# Designing an antibody Fv against fission yeast cofilin

The target was cofilin from Schizosaccharomyces pombe, a small protein that binds and severs actin filaments.

Cofilin sequence: MSFSGVKVSPECLEAFQELKLGKSLRYVVFKMNDTKTEIVVEKKSTDKDFDTFLGDLPEKDCRYAIYDFEFNLGEGVRNKIIFISWSPDVAPIKSKMVYSSSKDTLRRAFTGIGTDIQATDFSEVAYETVLEKVTRK

Starting Fv: VH: QVQLVQSGAEVKKPGASVKVSCKAFGYTSTHFDYHWVRQAPGQGLEWVGWISASNGNTRYAQKFQGRVTMTRDTSISTAYMELSRLRSDDTAVYYCARPKRAYQRTPASWGQGTMVTVSS VL: DIQMTQSPSSVSASVGDRVTIACQASQYISILLNWYQQRPGKAPQLLIYAASNLESGVPSRFSGSGSGTDFTLTINSLQPEDFATYYCQQLISKTLTFGGGTKLEIK

Here is the predicted structure of the unmutated complex.
Amino acid sequence: MSFSGVKVSPECLEAFQELKLGKSLRYVVFKMNDTKTEIVVEKKSTDKDFDTFLGDLPEKDCRYAIYDFEFNLGEGVRNKIIFISWSPDVAPIKSKMVYSSSKDTLRRAFTGIGTDIQATDFSEVAYETVLEKVTRK
Amino acid sequence: QVQLVQSGAEVKKPGASVKVSCKAFGYTSTHFDYHWVRQAPGQGLEWVGWISASNGNTRYAQKFQGRVTMTRDTSISTAYMELSRLRSDDTAVYYCARPKRAYQRTPASWGQGTMVTVSS
Amino acid sequence: DIQMTQSPSSVSASVGDRVTIACQASQYISILLNWYQQRPGKAPQLLIYAASNLESGVPSRFSGSGSGTDFTLTINSLQPEDFATYYCQQLISKTLTFGGGTKLEIK
């Protein structure tokens, strides 16, 4: 239930729980269905390569994603689930508006996420940029 | 494997301009930033600035603001740095550098360097 | 901007020695610190990224540690080819800053 009237598919929460509680999923990409009435799972992946994940974000359209980001501050390996709202400047205006107005409904379903990222180009989700955001005090 | 090949050495007089090129081989993505870093003889590394290959956005170190212009031509995978109103203390080796992997910012591949000598 | 202070500025050591080089940032930079090796007359080469991750092809005798403001590069069992200058570099800000360098001389 969002301001835009867009619904969240039950599969989105299921994929989030699988990533959060399981040991296999590394990331999930979400998109609007063709009629922009529902947020659905586009892709689930176990691939650890962050570059592979970023390659799944389209250059000219919006997505949401969650990623189980792994890092080490010298105290051992740590993980933090990040939520990404991907809204490239060249995306269709209607798409950007619908994704923006529906973000909170999806995001609020995902409890325990430690870091939110809003990005309009790949520099804002580059490996080192994400690393800085997840390691802020 | 990514390889960066820079243009040849330049000798300039004070007040002139220099344009250094950096051609990338073995890669087709435009999601890399090019960094320019210089090193005066016997001195450390000094960042000059960067340019995004994908959109051409730039950021320059404050001391070069107003004298440096960075451009790129994605059709030939080449970045350029132009430094104007040259002074003798601009004498340095100028390096270009960029990430080896898409979507990273860490300068990992470096060009061979271009010696720019400014003397009267 | 963020200043990077390296110490020592130079060090003399023998083949086989363990050498530690320090780098201090003027403010918090998380683990966003790189180490470079520059041999005389050559371009810099990336050794370590994100404080502790070895770049591909770099010998395991090199290691990095630290977070926040204090970082170290360690070379175990120094070899003749390690004669070089070493630079740290922060990547947290949009402007990059290098340390002043540490020249390693082999006796």

The site was largely helical and rich in acidic residues, including Asp51, Glu59, Asp121, Glu128 and Glu132, with Leu54, Leu73, Phe122, Tyr127 and Leu131 offering hydrophobic surface among them. Antibody residues are marked VH or VL and numbered sequentially along each chain; unmarked residues belong to cofilin. No binding was measured, and every structure and outcome here is a computed prediction.

(1) Put simply, VL I31Y with VL L32K made the Fv stick less tightly in the prediction than the starting design, which remained the baseline. VL Ile31 had rested against Leu73 and Leu131, and VL Leu32 against Glu128, Leu131 and Glu132. The variant docked differently, with the tyrosine at Lys48 and Glu70 and the lysine at Tyr127. The leucine patch probably suited aliphatic side chains better than a bulky ring and a charge.

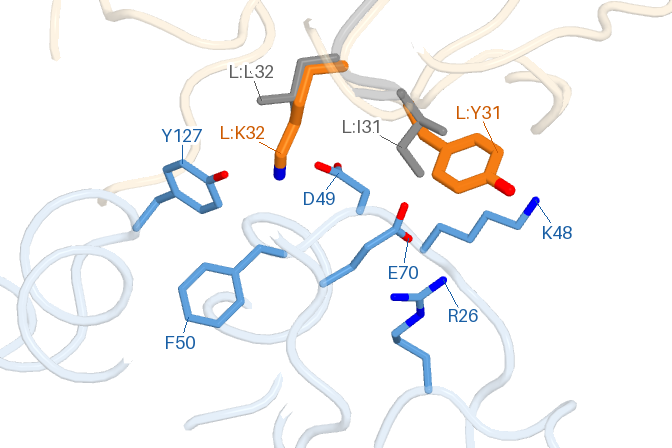
VL I31Y and L32K near Lys48, Glu70 and Tyr127, with the old binder laid onto the new pose, old side chains gray, new ones orange and cofilin residues blue. Each close-up shows one of several predicted models, with close polar atoms joined by dashes; some don't hold up in repeat predictions, and the text doesn't count them.

(2) With VH A102S and VL L91S, affinity was expected to decrease, and both changes were dropped. VH Ala102 had only grazed Asp51, while VL Leu91 had lain against Glu128. Shortening the leucine may have removed useful packing, but the variant could not be placed reliably on cofilin, so its contacts offered no explanation.

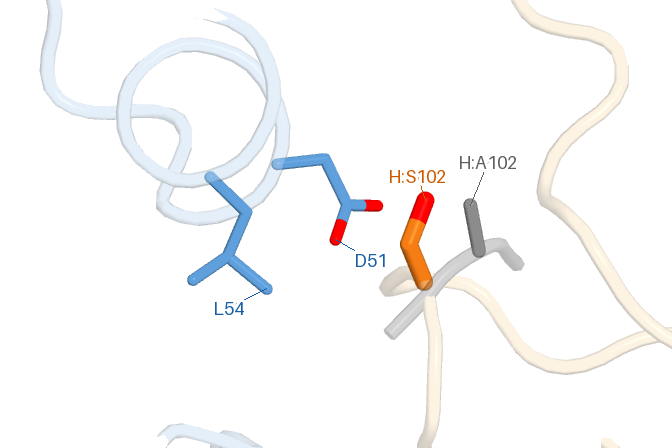
VH A102S with Asp51 and Leu54.

(3) The VH Y103F variant's predicted binding fell short of the baseline's, so tyrosine stayed. Either ring lay against Asp51, Leu54, Gly55 and Phe122, and the main-chain hydrogen bond with Tyr127 persisted. New bonds even appeared from VH Thr30 to Glu59 and from VH Arg59 to Ser123. The contacts did not explain the cost of removing the hydroxyl.

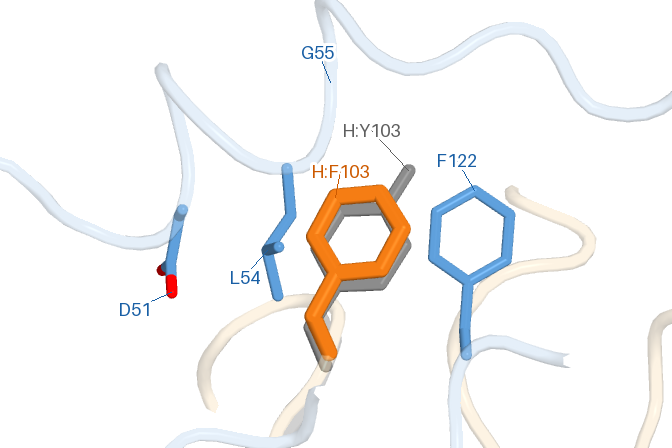
VH Y103F among Asp51, Leu54, Gly55 and Phe122.

(4) As for VH R105F, the Fv ended up binding better in the model and became the baseline. This CDR-H3 position kept its backbone hydrogen bond to Glu128 but lost the arginine's packing against Ala126 and Glu128. Meanwhile VL Ser93 gained hydrogen bonds to Glu132, and VL Lys94 bonded to Ser123. The benefit may therefore have been indirect, through better seating of VL.

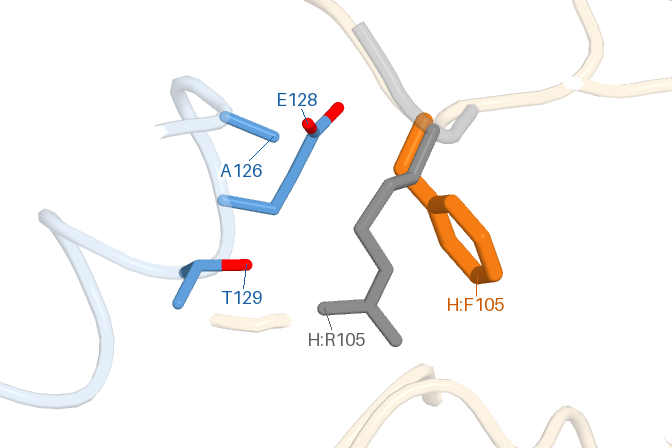
VH R105F beside Ala126, Glu128 and Thr129.

(5) VH F32Y left the Fv predicted to stick about as tightly as before, and the baseline stood. Neither ring made a lasting contact from this CDR-H1 position, so the added hydroxyl apparently found no partner on cofilin.

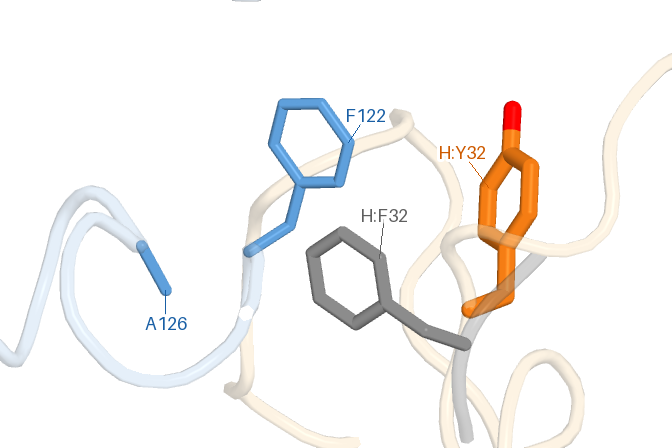
VH F32Y with Phe122 and Ala126.

(6) Given VH F105H and VL I92R, affinity was expected to stay roughly level, and neither was kept. The histidine retained the backbone bond to Glu128, leaned on that residue and hydrogen-bonded to Thr129. The arginine merely brushed Glu132, where isoleucine had packed. As the Fv shifted, bonds formed to Glu59, Asp89 and Asp51, while VH Tyr103 lost its packing against Asp51, Leu54 and Phe122. Gains and losses plausibly cancelled.

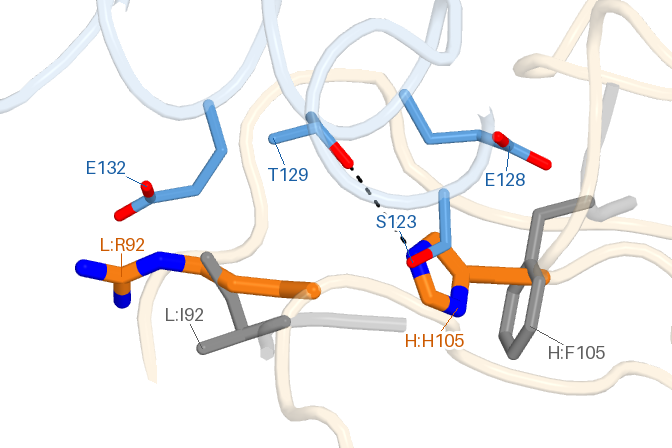
VH F105H and VL I92R with Glu128, Thr129 and Glu132.

(7) The variant combining VH F32Y and VH S52N outperformed the baseline in predicted binding and replaced it. VH Tyr32 still lacked a stable contact, but VH Asn52 in CDR-H2 just reached Asp121 and Ser123, where serine had held no steady contact. Because VH F32Y alone had been neutral, the longer, polar asparagine probably supplied the gain, by itself or together with the tyrosine.

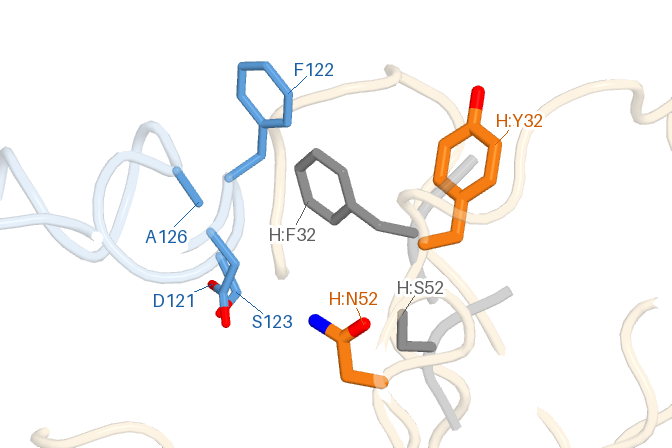
VH S52N and F32Y with Asp121, Phe122 and Ser123.

(8) As for VH T30K, VH F105L and VL I31N, modelled binding ended up far worse, and the set was discarded. The lysine made a new salt bridge to Glu59 and lay against Phe122, but VH His31 lost its hold on both. VH Leu105 touched Ala126 and Glu128 without the backbone bond, and VL Asn31 kept Leu73 but lost Leu131. Any of these losses could have outweighed the new charge pair.

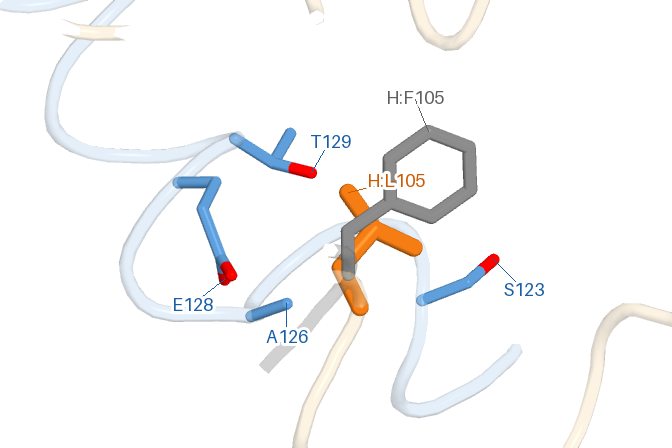
VH F105L beside Ala126 and Glu128.

(9) Put simply, VL I92Y loosened the Fv's predicted grip, and isoleucine was retained. Both side chains packed against Glu132, but neighbouring VL Ser93 lost its hydrogen bonds to that glutamate. The larger ring may have disturbed CDR-L3, at a cost that added CDR-H3 packing against Ser123, Ala126 and Tyr127 did not repay.

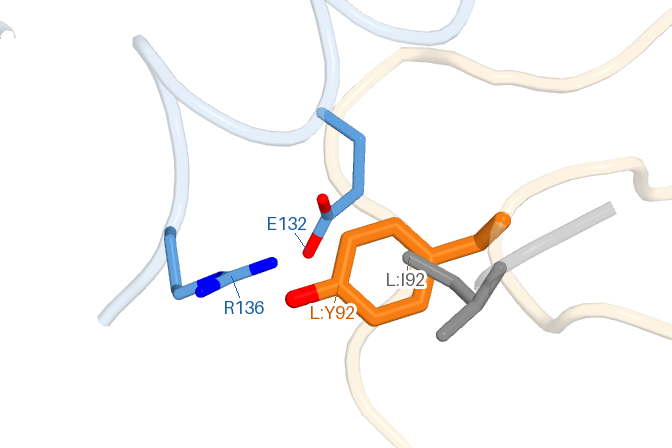
VL I92Y with Glu132 and Arg136.

(10) With VL K94S, affinity was expected to fall, so lysine remained. It had hydrogen-bonded to Ser123, whereas serine, probably too short, found no steady partner. The change also removed a positive charge near an acidic surface. Across the interface, VH His31 lost Glu59 and Phe122, which were taken up by VH Ser29 and VH Tyr32 respectively.

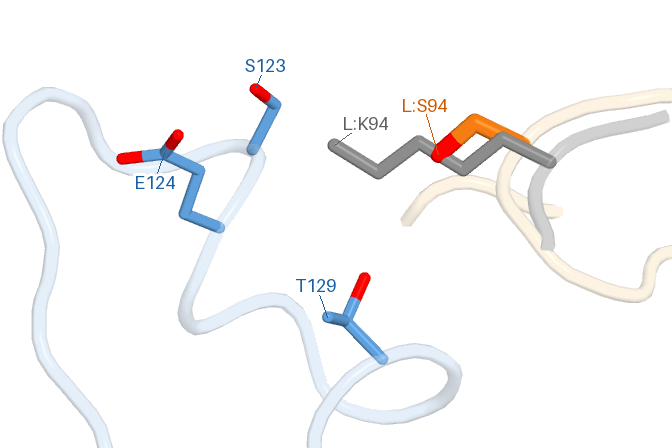
VL K94S with Ser123, Glu124 and Thr129.

(11) The VL N53V variant's computed binding fell far below the baseline's, and it was set aside. The CDR-L2 asparagine had only skimmed Tyr127; valine instead settled against Leu73. The Fv shifted, forming new CDR-H3 contacts with Asp51 and Tyr127 while VH His31 lost Glu59 and Phe122. A sensible local hydrophobic pairing seemed to have come at the expense of the overall fit.

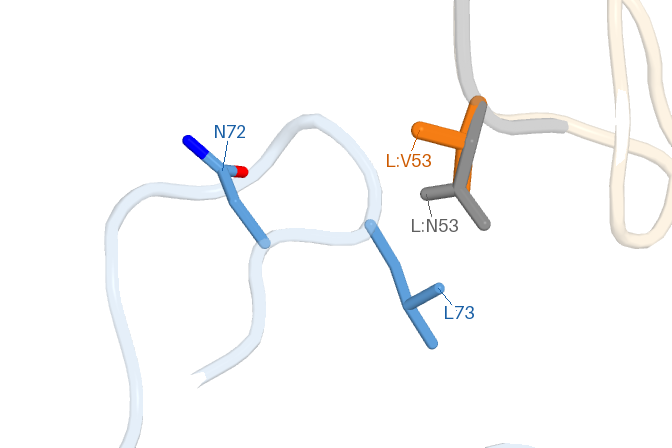
VL N53V near Asn72 and Leu73, with the old binder laid onto the new pose.

(12) As for VL Y28T with VL K94Y, the Fv was predicted to bind worse, and the baseline held. VL Tyr28 had bonded to the Thr135 backbone and rested on Lys137; threonine did neither. VL Tyr94 bonded to Thr129 and the backbones of Ser123 and Glu124, extending beyond lysine's link to Ser123, but VL Ser93 lost a bond to Glu132. The two changes' effects could not be separated.

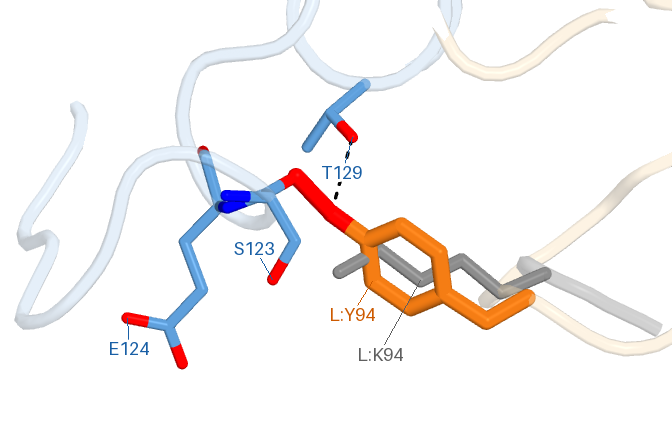
VL K94Y with Ser123, Glu124 and Thr129.

(13) Together, VH H31R, VH A102G and VL S30I made the Fv stick more tightly in the model, and all three entered the baseline. VH Arg31 exchanged histidine's Glu59 contacts for a salt bridge with Asp51, keeping Phe122 and adding Leu54. Arginine's long stem and charged tip plausibly suited this mixed patch. VH Gly102, replacing an alanine that grazed Asp51, formed a main-chain bond with Tyr127, perhaps through added flexibility, and VH Tyr103 moved from Asp51 and Leu54 onto Tyr127. VL Ile30 traded serine's bond to Thr135 for packing against Glu132 and Thr135. No single change could be credited.

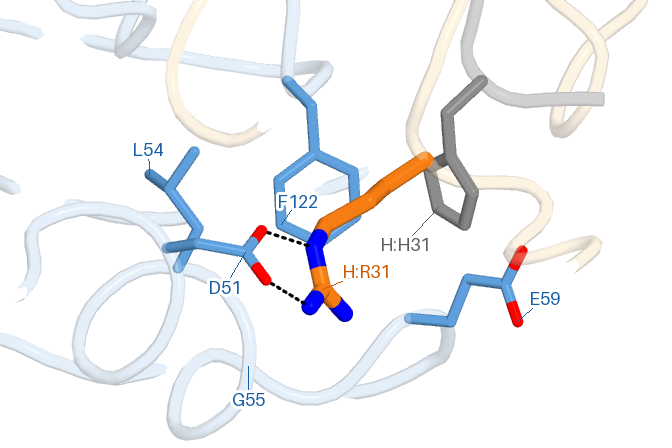
VH H31R among Asp51, Leu54, Glu59 and Phe122.

(14) With VH N55H, VL Y28E and VL K94H, affinity was expected to stay about the same, and none was adopted. VH His55 scarcely reached Asp121, to which asparagine had hydrogen-bonded. VL position 28 now lacked a steady contact with either side chain. VL His94 replaced lysine's Ser123 bond and Glu124 salt bridge with a bond to Thr129. New bonds from VH Arg31 to the Asp51 backbone and VH Gln104 to Ser123 may have compensated.

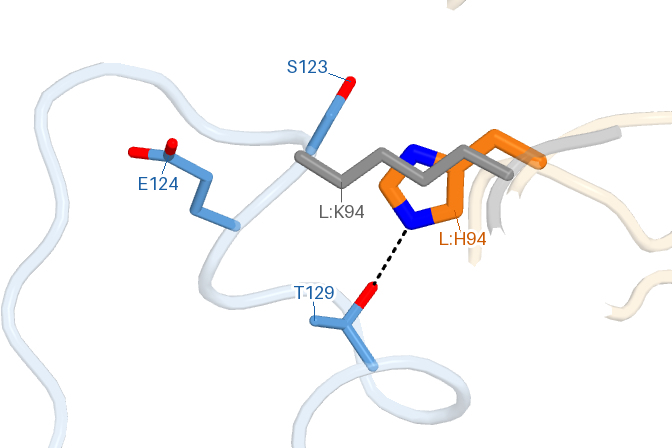
VL K94H with Ser123, Glu124 and Thr129.

(15) The VH Q104S variant surpassed the baseline in predicted binding and took its place. Serine preserved glutamine's packing against Ser123 and its backbone bond to Glu128. Around it, VH Trp50 and VH Phe105 closed onto Ser123 and the VH Gly102 backbone bonded to Asp51, although VL Lys94 lost its Ser123 bond. The smaller side chain probably let its neighbours approach more closely.

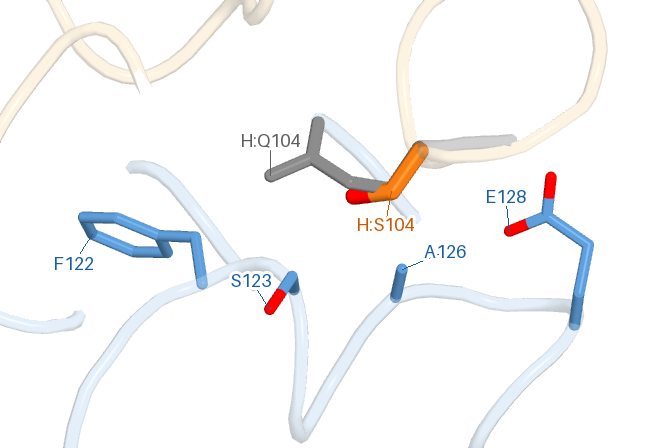
VH Q104S with Phe122, Ser123, Ala126 and Glu128.

(16) As for VH Y103V with VH S104Y, computed binding ended up far worse, and both were rejected. The new tyrosine took over the Tyr127 and Glu128 surface from VH Tyr103, giving up serine's Ser123 contact and backbone bond to Glu128. Valine lay against Phe50, Asp51 and Leu54, with a main-chain bond to Tyr127. VH Tyr32 also lost a bond to Asp51, and VH Trp50 left Ser123, suggesting that relocating the ring disrupted the surrounding fit.

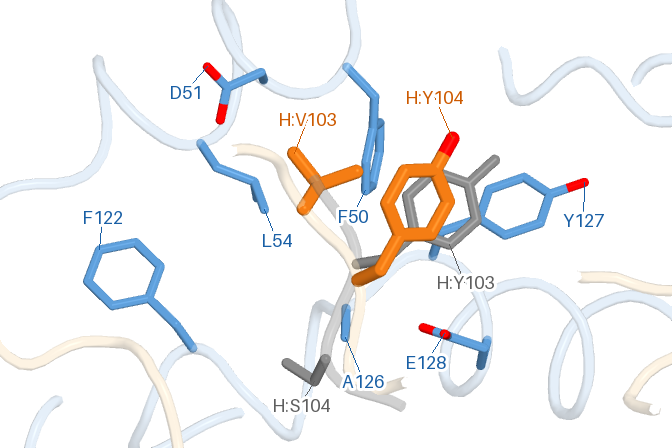
VH Y103V and S104Y with Phe50, Asp51, Leu54, Tyr127 and Glu128.

(17) Put simply, VH R31K left the Fv predicted to stick much as before, and arginine stayed. Lysine kept the Phe122 contact and bonded to the Leu54 backbone in place of the Asp51 salt bridge, while VH Tyr32 lost its Asp51 bond. That particular bridge thus appeared dispensable when another long, positive side chain filled the position.

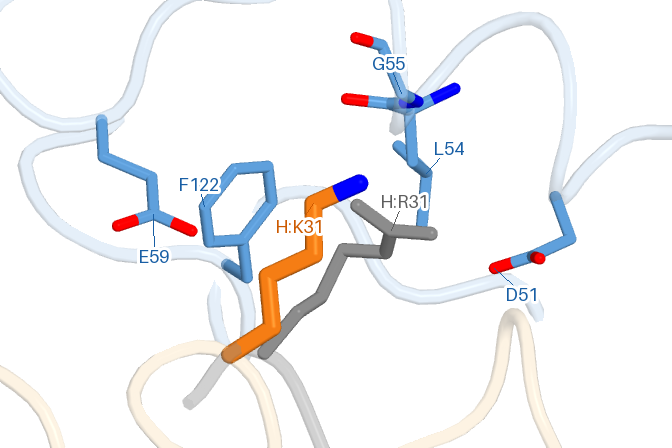
VH R31K among Asp51, Leu54 and Phe122.

The best design was variant 15, which carried VH H31R, F32Y, S52N, A102G, Q104S and R105F together with VL S30I. It was predicted to bind far better than the starting Fv, and its interface was modelled with confidence.

Final Fv: VH: QVQLVQSGAEVKKPGASVKVSCKAFGYTSTRYDYHWVRQAPGQGLEWVGWINASNGNTRYAQKFQGRVTMTRDTSISTAYMELSRLRSDDTAVYYCARPKRGYSFTPASWGQGTMVTVSS VL: DIQMTQSPSSVSASVGDRVTIACQASQYIIILLNWYQQRPGKAPQLLIYAASNLESGVPSRFSGSGSGTDFTLTINSLQPEDFATYYCQQLISKTLTFGGGTKLEIK

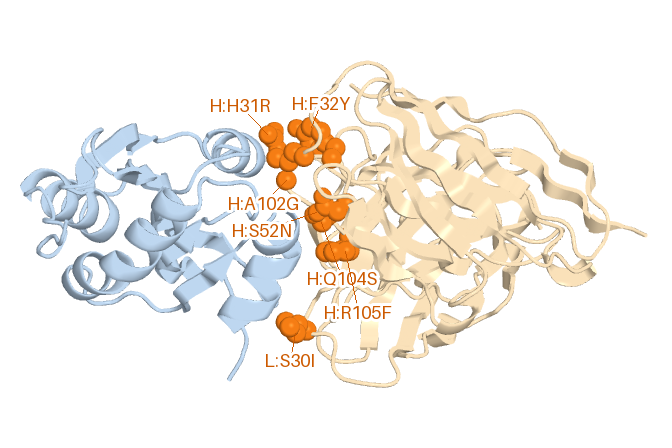
The whole final complex, with cofilin pale blue, the Fv pale orange and side chains that differ from the start as orange spheres.

The predictions favored an interface centred on CDR-H3 and Glu128, which received backbone hydrogen bonds from VH residues 104 to 106. The preferred loop had tyrosine at VH 103, a small serine at VH 104 and phenylalanine rather than arginine at VH 105, despite the acidic site. Glycine at VH 102 bonded to Asp51 and Tyr127, though it was never tested alone.

Around this centre, the models favored positive and polar groups on one side and aliphatic groups on the other. Arginine or lysine served at VH 31 beside Leu54 and Phe122, VH Tyr32 and VH Arg101 engaged Asp51, and asparagines at VH 52 and 55 bonded to Asp121. Isoleucines and leucines at VL 30, 31, 32, 91 and 92 covered Leu73 and the helix face from Glu128 to Thr135.

The single changes to avoid, by these predictions, were VH Y103F, VL I92Y, VL K94S and especially VL N53V. Polar replacements at VL 31, 32 and 91 and a bulky ring at VH 104 were also disfavored, but only in combination with other changes. New contacts alone were a poor guide, since many variants gained them and were still predicted to bind more weakly.